Client: The target is a 4Fe-4S dicluster domain-containing protein from a Thermoplasmata archaeon: MRSVDVKVQTEKCTGCRHCFDVCPVNVFVMHIRTEFPDVIDDAEVAAKFQFRAEKSVAEHGPDCILCNACLTECEGSCITIWDDEGKTYQSVYK

The starting binder is a nanobody, numbered sequentially along its chain: QVQLQESGGGLVQAGGSLRLSCAASGRTDDIGMLGWFRQAPGKEREFVAAIFWRIDLINYADSVKGRFTISRDNAKNTVYLQMNSLKPEDTAVYYCAAVLRKEYGKKEMYWGQGTQVTVSS

A model of the two together, with the target as the first chain:
């Protein structure tokens, strides 16, 4: 049985902290933007939302309980979850 | 620092309905999520449904969408799970869970003792 995997697409992450705040099991850790010097922020997301001083990283993805709360809260629609059977859940901002 | 008491489980035929209740007591002011998980024999505990109070979000596992409805009574610190169109695959121990926000953004999950739901064909 494979473990749950969670990824944040860094170039679309606005640093809004919504995933960090909502996650009941602390999957996400916020990192300072300067840790990502080679990442160019996504232009389509920048047209809608301000990019902040942080990026989210799903450091504890295997702890994910598949509640999917983060998927509607992510401003950049940049979170993907793969469950233990390989099914994919894609974020779509509410 | 929070206690959770489930009730409403039982035996029901496929196609039937049950309503589960979970009453929270203790330090309930810090609850950010209250919801339901389930564990079938030989399987890991899985998410069923929850209410995320701070953002007014209700989410369901795909396997129960359209059949189960979660609701709350804020005056009683109680959540309910209305389970309709039950299938044998819904057979499990159902656990109420609460997530409390602690200092420095840490979250802690608290569990009830569980209530057995058995769906016969």
């Amino acid at each position: 049985m494979r473990s749950v995997d969670v990824k944040v697409q860094t170039e679309k992450c606005t640093g809004c902290r919504h995933c960090f705040d909502v996650c009941p099991v602390n999957v996400f850790v916020m990192h300072i933007r300067t840790e990502f010097p080679d990442v160019i922020d996504d232009a389509e997301v920048a047209a809608k939302f301000q990019f902040r001083a942080e990026k989210s990283v799903a450091e504890h993805g295997p702890d994910c309980i598949l509640c999917n709360a983060c998927l509607t809260e992510c401003e950049g629609s940049c979170i993907t979850i793969w469950d233990d059977e390989g099914k994919t859940y894609q974020s779509v901002y509410k | 620092q929070v206690q959770l008491q489930e009730s409403g489980g039982g035996l029901v035929q496929a196609g039937g309905s049950l309503r589960l209740s979970c009453a929270a007591s203790g330090r309930t002011d810090d609850i950010g999520m209250l919801g339901w998980f389930r564990q079938a024999p030989g399987k890991e505990r899985e998410f069923v449904a929850a209410i995320f109070w701070r953002i007014d979000l209700i989410n369901y596992a795909d396997s129960v969408k359209g059949r189960f409805t979660i609701s709350r009574d804020n005056a009683k610190n109680t959540v309910y799970l209305q389970m309709n169109s039950l299938k044998p695959e819904d057979t499990a121990v159902y656990y109420c869970a609460a997530v409390l926000r602690k200092e420095y953004g840490k979250k802690e999950m608290y569990w009830g003792q569980g209530t057995q739901v058995t769906v016969s064909s």

Where do they meet?

Consultant: Mainly at two target stretches, Phe20 to Asn26 and Ile65 to Ala69. The binder's CDR1 and CDR3 lie against the first, its framework covers the second, and CDR2 spans both. All structures and binding effects here are computed, not measured.

Client: Binder Gly105, in CDR3, grazes target Asn26. How would G105Y change the interaction?

Consultant: It is predicted to weaken it greatly, leaving no reliable bound pose. A bulky ring may fit poorly where glycine needs almost no room.

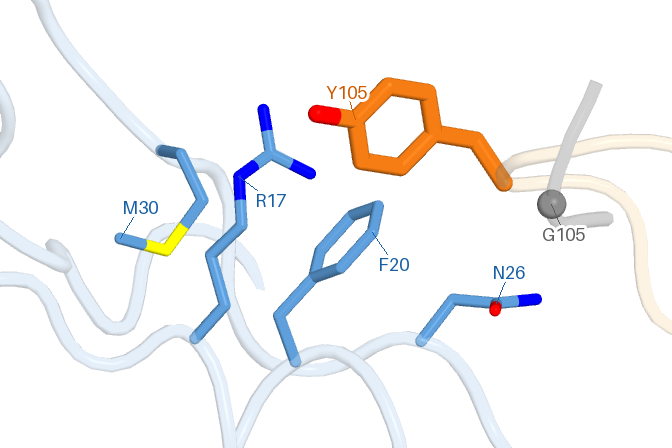
G105Y near target Arg17, Phe20, Asn26 and Met30, with the old side chain gray, the new one orange and target residues blue. Throughout, dashed lines are the polar contacts of just the one model drawn; the text goes by what most predictions agree on, which may be fewer bonds.

Client: Binder Leu57, in CDR2, rests on target Ala69. With L57V, is binding tightened or loosened?

Consultant: Much loosened, by the look of the prediction, which finds no convincing complex. Valine is also hydrophobic, but may be too short to cover Ala69 properly.

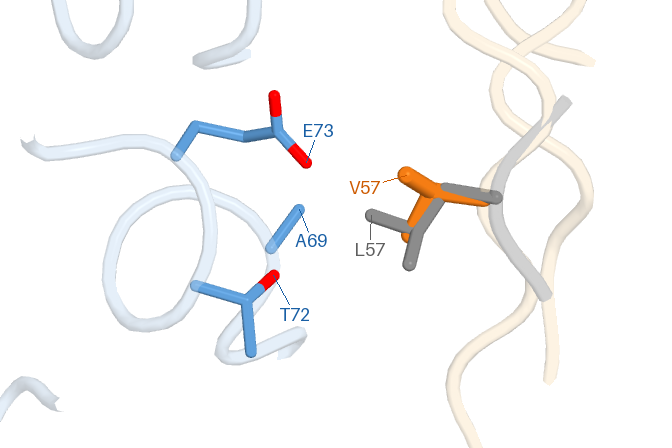
L57V with target Ala69, Thr72 and Glu73.

Client: Besides Leu57 on Ala69, the binder has CDR3 Lys107, which hydrogen-bonds to the backbone of target Phe20, Asp21 and Cys23 and packs against Asn26. Briefly: L57G/K107P and binding?

Consultant: The pair is predicted to impair it. Gly57 makes no lasting contact, and Pro107 lies against target Val25 without lysine's hydrogen bonds. Binder Asn59 also loses its bond to target Asn68, and binder Asp62 its salt bridge with target Lys87. Either substitution could be responsible.

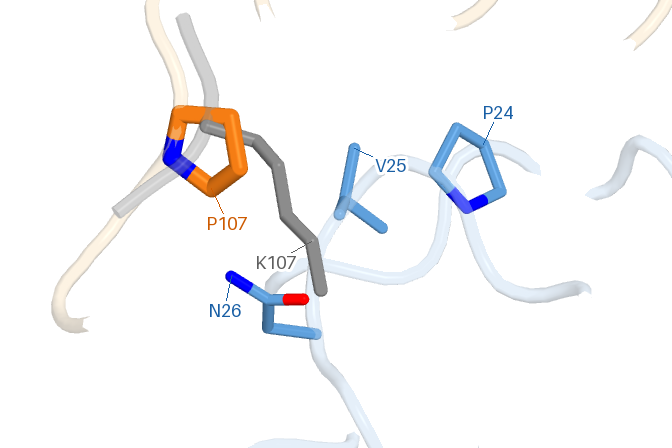
K107P with target Pro24, Val25 and Asn26.

Client: K107L changes only that backbone-bonding lysine. Should it go into the affinity-maturation round?

Consultant: No; it seems to undermine predicted binding severely, and the mutant has no dependable pose. Lysine's ammonium group probably anchors the loop by donating hydrogen bonds to target carbonyls, which neither leucine nor proline can do.

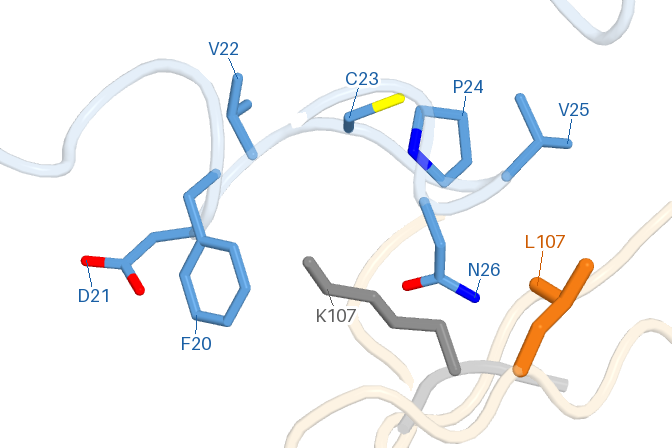
K107L beside the target stretch from Phe20 to Asn26.

Client: Back to binder Gly105, at the edge of target Asn26. True or false: relative to the working design, G105H would favor binding.

Consultant: False; it is expected to disfavor binding. His105 packs against target Phe20, while binder Glu44 reaches target Arg2 and binder Lys107 reaches target Pro24. Those gains don't explain the decline, though the tyrosine result also suggests that rings are awkward here.

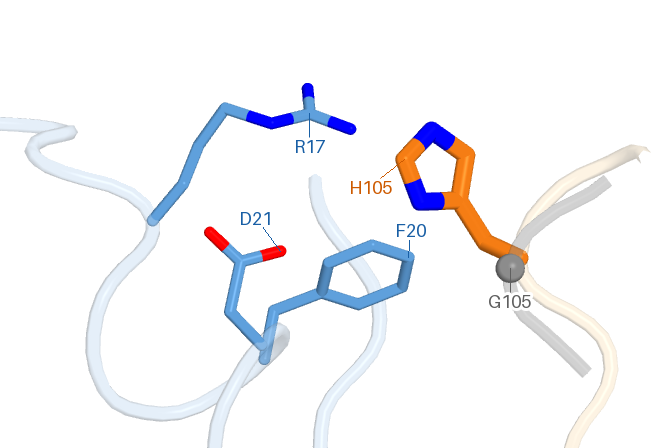
G105H with target Arg17, Phe20 and Asp21.

Client: Binder Phe52, in CDR2, sits against target Val22, Cys67 and Ala69. How would F52Y change the interaction?

Consultant: It would weaken it sharply in the prediction, with no credible docking. The added hydroxyl may be crowded, or buried without a partner, in this nonpolar patch.

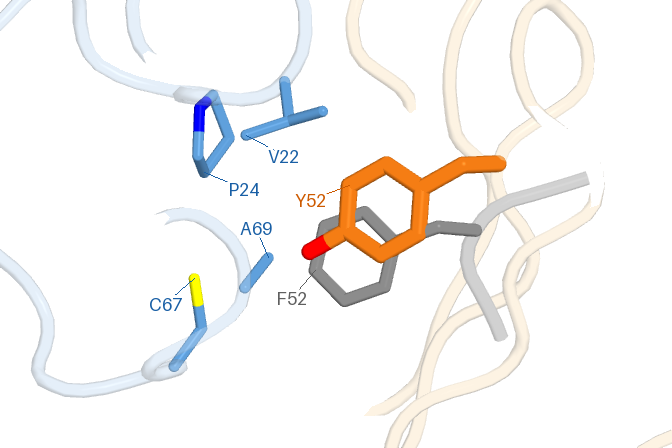
F52Y with target Val22, Pro24, Cys67 and Ala69.

Client: With F52R replacing that same ring on the patch, is binding tightened or loosened?

Consultant: Greatly loosened, going by the modelling, and the binder's placement is uncertain. Target Asp21 and Glu73 are nearby, but burying a charge among nonpolar side chains probably costs more than they could repay.

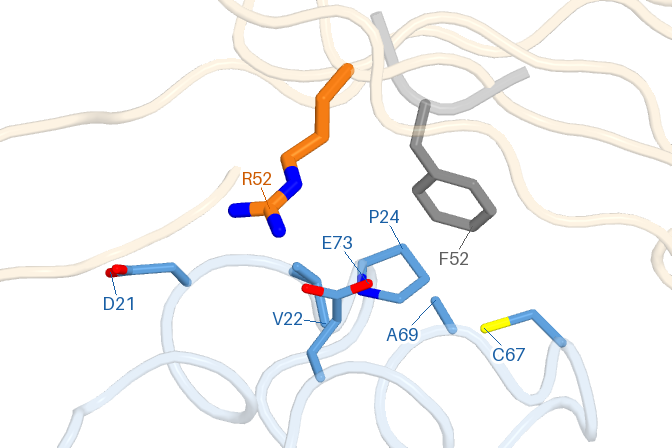
F52R with target Asp21, Val22, Pro24, Cys67, Ala69 and Glu73.

Client: F52M puts a flexible hydrophobic chain where the ring meets target Val22, Cys67 and Ala69. Briefly: its effect on binding?

Consultant: A large predicted impairment, again without a trustworthy pose. Hydrophobicity alone seems insufficient. Together, these substitutions suggest that the patch needs a flat, rigid ring with no polar attachment.

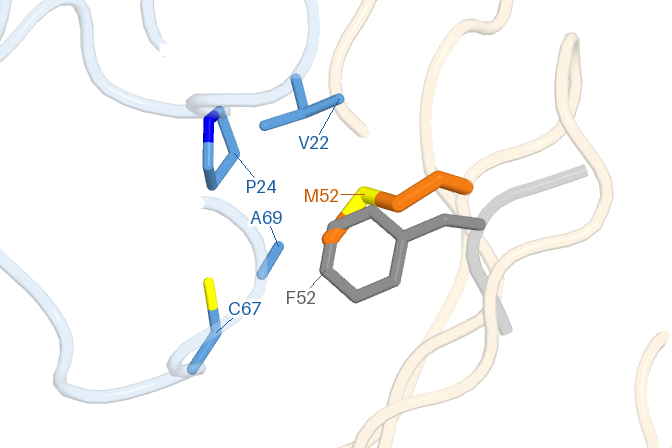
F52M with target Val22, Pro24, Cys67 and Ala69.

Client: Binder Lys106, in CDR3, has no consistent contact with the target. Should K106R go into the maturation round?

Consultant: Yes; it seems to boost predicted binding, and this mutant becomes the working design. Arg106 keeps the positive charge and just brushes target Asn26, too little contact to explain the gain.

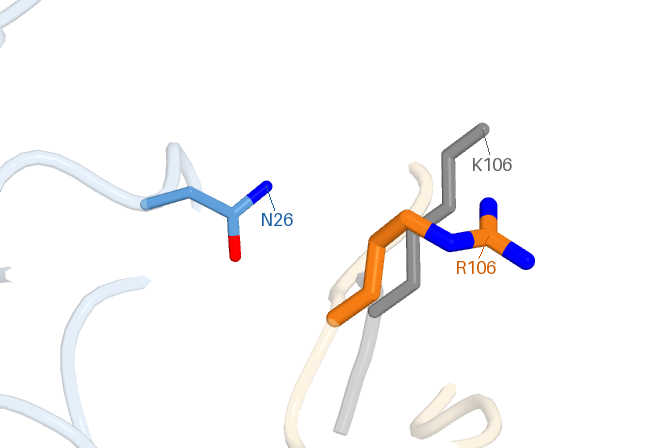
K106R with target Asn26.

Client: In CDR3, binder Val99 packs against target Pro24, and Arg106 brushes target Asn26. True or false: V99R/R106L would favor binding.

Consultant: False; it is predicted to disfavor binding strongly, with no settled pose. Arginine may be too large for the space beside Pro24, but this mutant alone can't separate the substitutions.

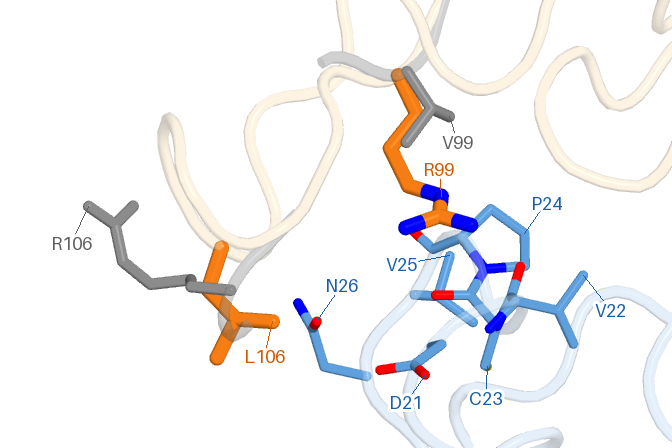
V99R/R106L beside the target stretch from Asp21 to Asn26.

Client: Binder Ile55, in CDR2, contacts target Val22 and Glu73, while Gly105 skims target Phe20 and Asn26. How would I55V/G105D change the interaction?

Consultant: It would weaken predicted binding considerably. Val55 only just reaches Val22, and Asp105 only skims Asn26. Binder Phe52 gains target Pro24, but binder Lys107 loses its packing on target Asp21 and its backbone hydrogen bond to Asn26. Shortening position 55 or disturbing CDR3 could each contribute.

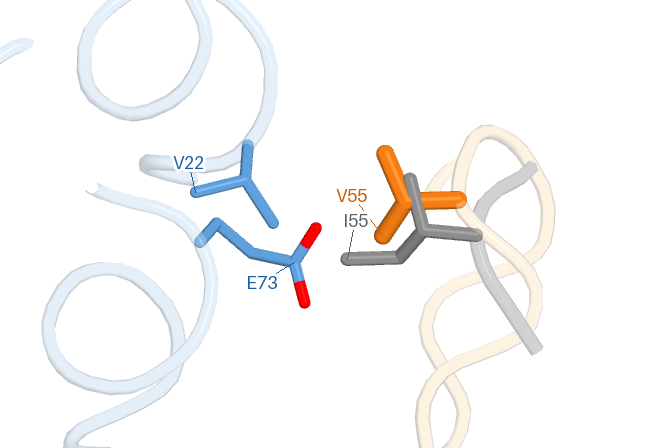
I55V with target Val22 and Glu73.

Client: Binder Gly32, in CDR1, makes no regular target contact. With G32H, is binding tightened or loosened?

Consultant: Tightened, by the look of the prediction, so His32 joins Arg106 in the working design. It packs against target Val22 and hydrogen-bonds to its backbone, probably filling space that glycine leaves empty. Binder Phe47 gains target Ile65 and binder Phe52 gains Pro24, although Ile55 leaves target Glu73 and Lys107 stops packing on target Asp21.

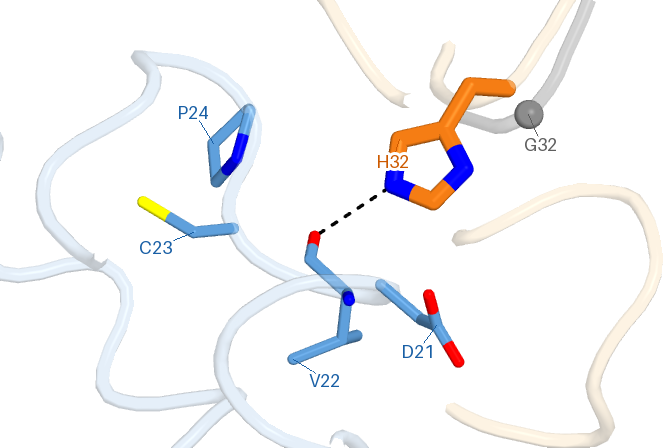
G32H with target Asp21, Val22, Cys23 and Pro24.

Client: Binder Glu103, in CDR3, keeps no hold on the target. Briefly: E103P and binding?

Consultant: No appreciable predicted effect, so Glu103 stays. Proline makes no stable contact either, and the loop apparently tolerates the stiffer backbone.

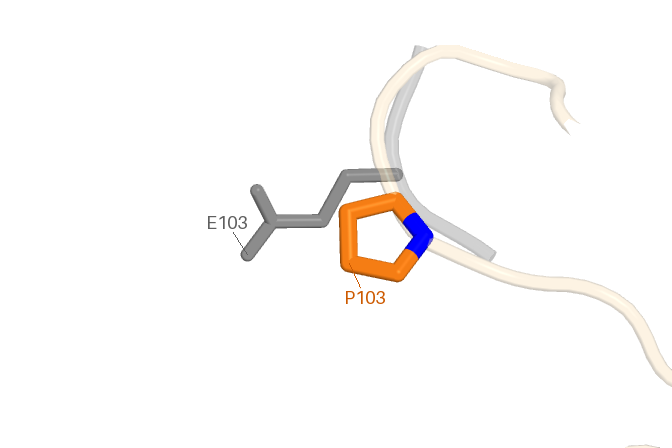
Close-up of E103P, with no target residue near enough to draw.

Client: Binder Val99 still rests on target Pro24, and Arg106 still brushes target Asn26. Should V99S/R106L go into the maturation round?

Consultant: Yes; it seems to boost computed binding, and both substitutions enter the working design. Ser99 keeps the Pro24 contact and adds a hydrogen bond to its backbone, while Leu106 packs against Asn26. Binder His32 also reaches Pro24, and framework Glu44 and Arg45 meet target Arg2 and Met1, respectively. Neither substitution can take sole credit, but the result points to Arg99 as the likely problem in V99R/R106L.

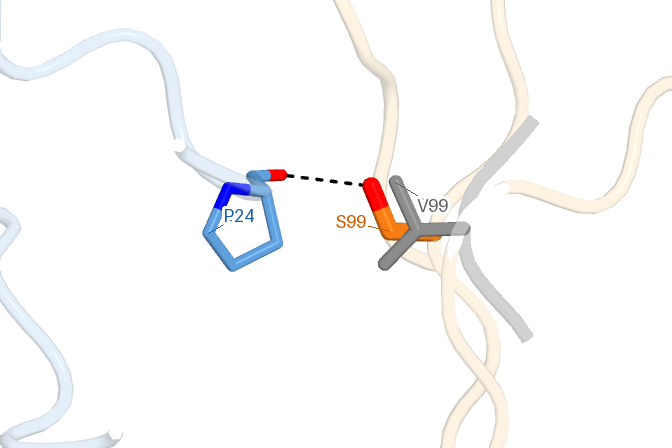
V99S with target Pro24.

Client: Binder His32 now bonds to the backbone of target Val22 and packs against Val22 and Pro24. True or false: H32Y would favor binding.

Consultant: False; it would disfavor predicted binding. Tyr32 still touches Val22, but bonds to the backbone of target Asp21 instead and leaves Pro24. Binder Ile55 regains target Val22 and Glu73, while framework Phe37 and Arg45 lose target Met1, and Arg45 loses its backbone bond with target Arg2. The longer side chain may shift the whole binder.

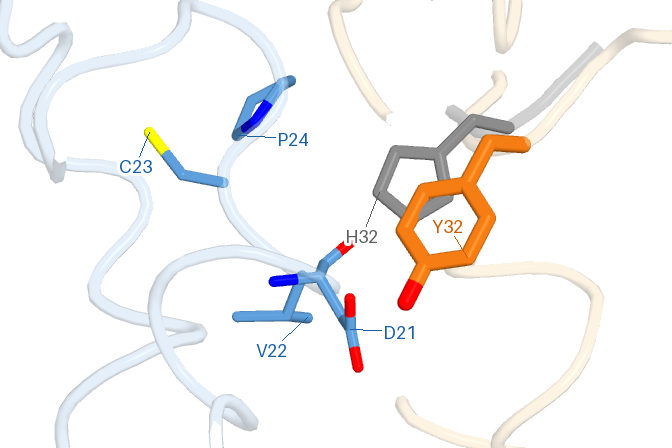
H32Y with target Asp21, Val22, Cys23 and Pro24.

Client: Binder Ser99 touches target Pro24 and bonds to its backbone. How would S99L change the interaction?

Consultant: It is expected to weaken it drastically, and no believable complex emerges. Leucine has no hydroxyl to offer and, like arginine, probably overfills the space.

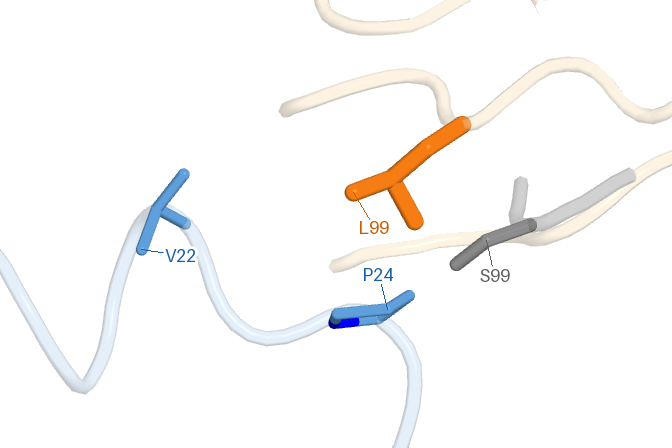
S99L with target Val22 and Pro24.

Client: Binder Gly105 lightly touches target Phe20 and Asn26. With G105E, is binding tightened or loosened?

Consultant: Seemingly neither, in the prediction, so glycine stays. Glu105 lies against Phe20 without evident benefit. A flexible chain may fit more easily than a ring, though the surrounding design has changed since tyrosine and histidine were tried.

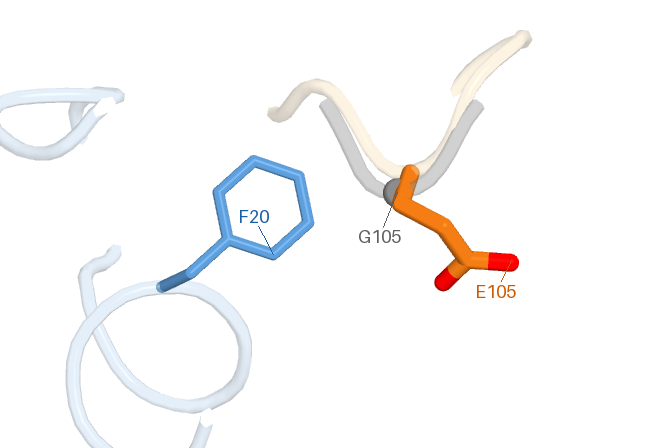
G105E with target Phe20.

Client: In CDR3, binder Tyr104 grazes target Phe20, and Leu106 packs against target Asn26. Briefly: Y104H/L106G and binding?

Consultant: Essentially no predicted effect, and the working design stands. His104 has no steady contact and Gly106 scarcely reaches Asn26. Unless the changes offset each other, neither original side chain contributes much.

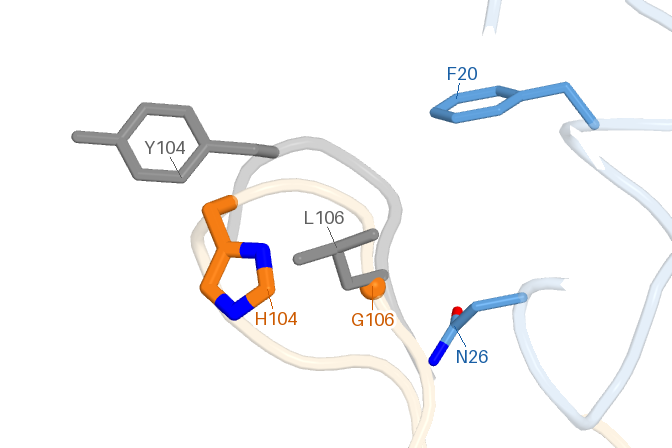
Y104H/L106G with target Phe20 and Asn26.

Client: S99T adds a methyl group to the binder serine that bonds to target Pro24. Should it go into the maturation round?

Consultant: No; it seems to undermine modelled binding. Thr99 still packs against Pro24, but the hydrogen bond disappears, as do the contacts of framework Arg45 with target Met1 and Arg2, and of Glu46 with Arg2. The methyl may keep the hydroxyl from lining up, which suggests that serine's small size and its bond both matter.

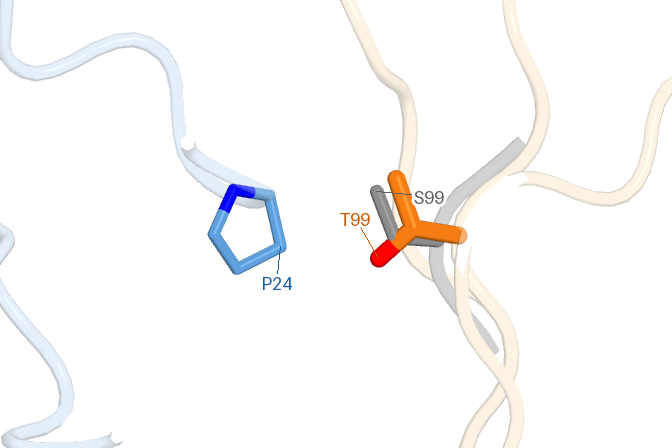
S99T with target Pro24.

Client: Which design comes out best overall?

Consultant: The one carrying G32H/V99S/K106L relative to the start. It has a confidently modelled interface and is predicted to bind far better.

Its sequence is: QVQLQESGGGLVQAGGSLRLSCAASGRTDDIHMLGWFRQAPGKEREFVAAIFWRIDLINYADSVKGRFTISRDNAKNTVYLQMNSLKPEDTAVYYCAASLRKEYGLKEMYWGQGTQVTVSS

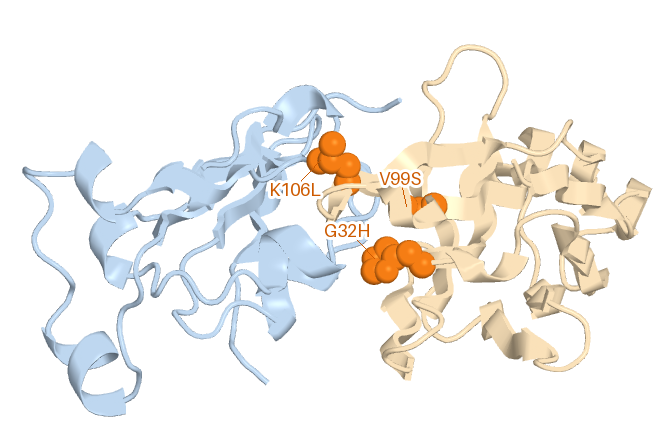
The whole final complex, with the target pale blue, the binder pale orange and side chains that differ from the start as orange spheres.

Client: So what does this target want from a binder?

Consultant: The predictions favor hydrogen bonds to the target's backbone from Phe20 to Pro24, made by side chains of just the right size: binder Lys107 to Phe20, Asp21 and Cys23, His32 to Val22, and Ser99 to Pro24. They also favor closely fitted nonpolar packing, with binder Phe52 across target Val22, Pro24, Cys67 and Ala69, and binder Leu57 on Ala69.

Other contacts support these, though no substitution tests them directly. Binder Phe37 and Phe47 cover target Ile65 to Cys67, and binder Asn59 bonds to the backbone of Cys67. Binder Asp62 and Glu46 form salt bridges with target Lys87 and Arg2, respectively, while binder Glu44 and Arg45 hold the target's N-terminus.

Binder positions 103, 104 and 106 look more forgiving. The predictions argue against replacing Phe52 or Lys107, shortening Leu57, putting tyrosine at 32, placing tyrosine or histidine at 105, or using anything bulkier than serine at 99.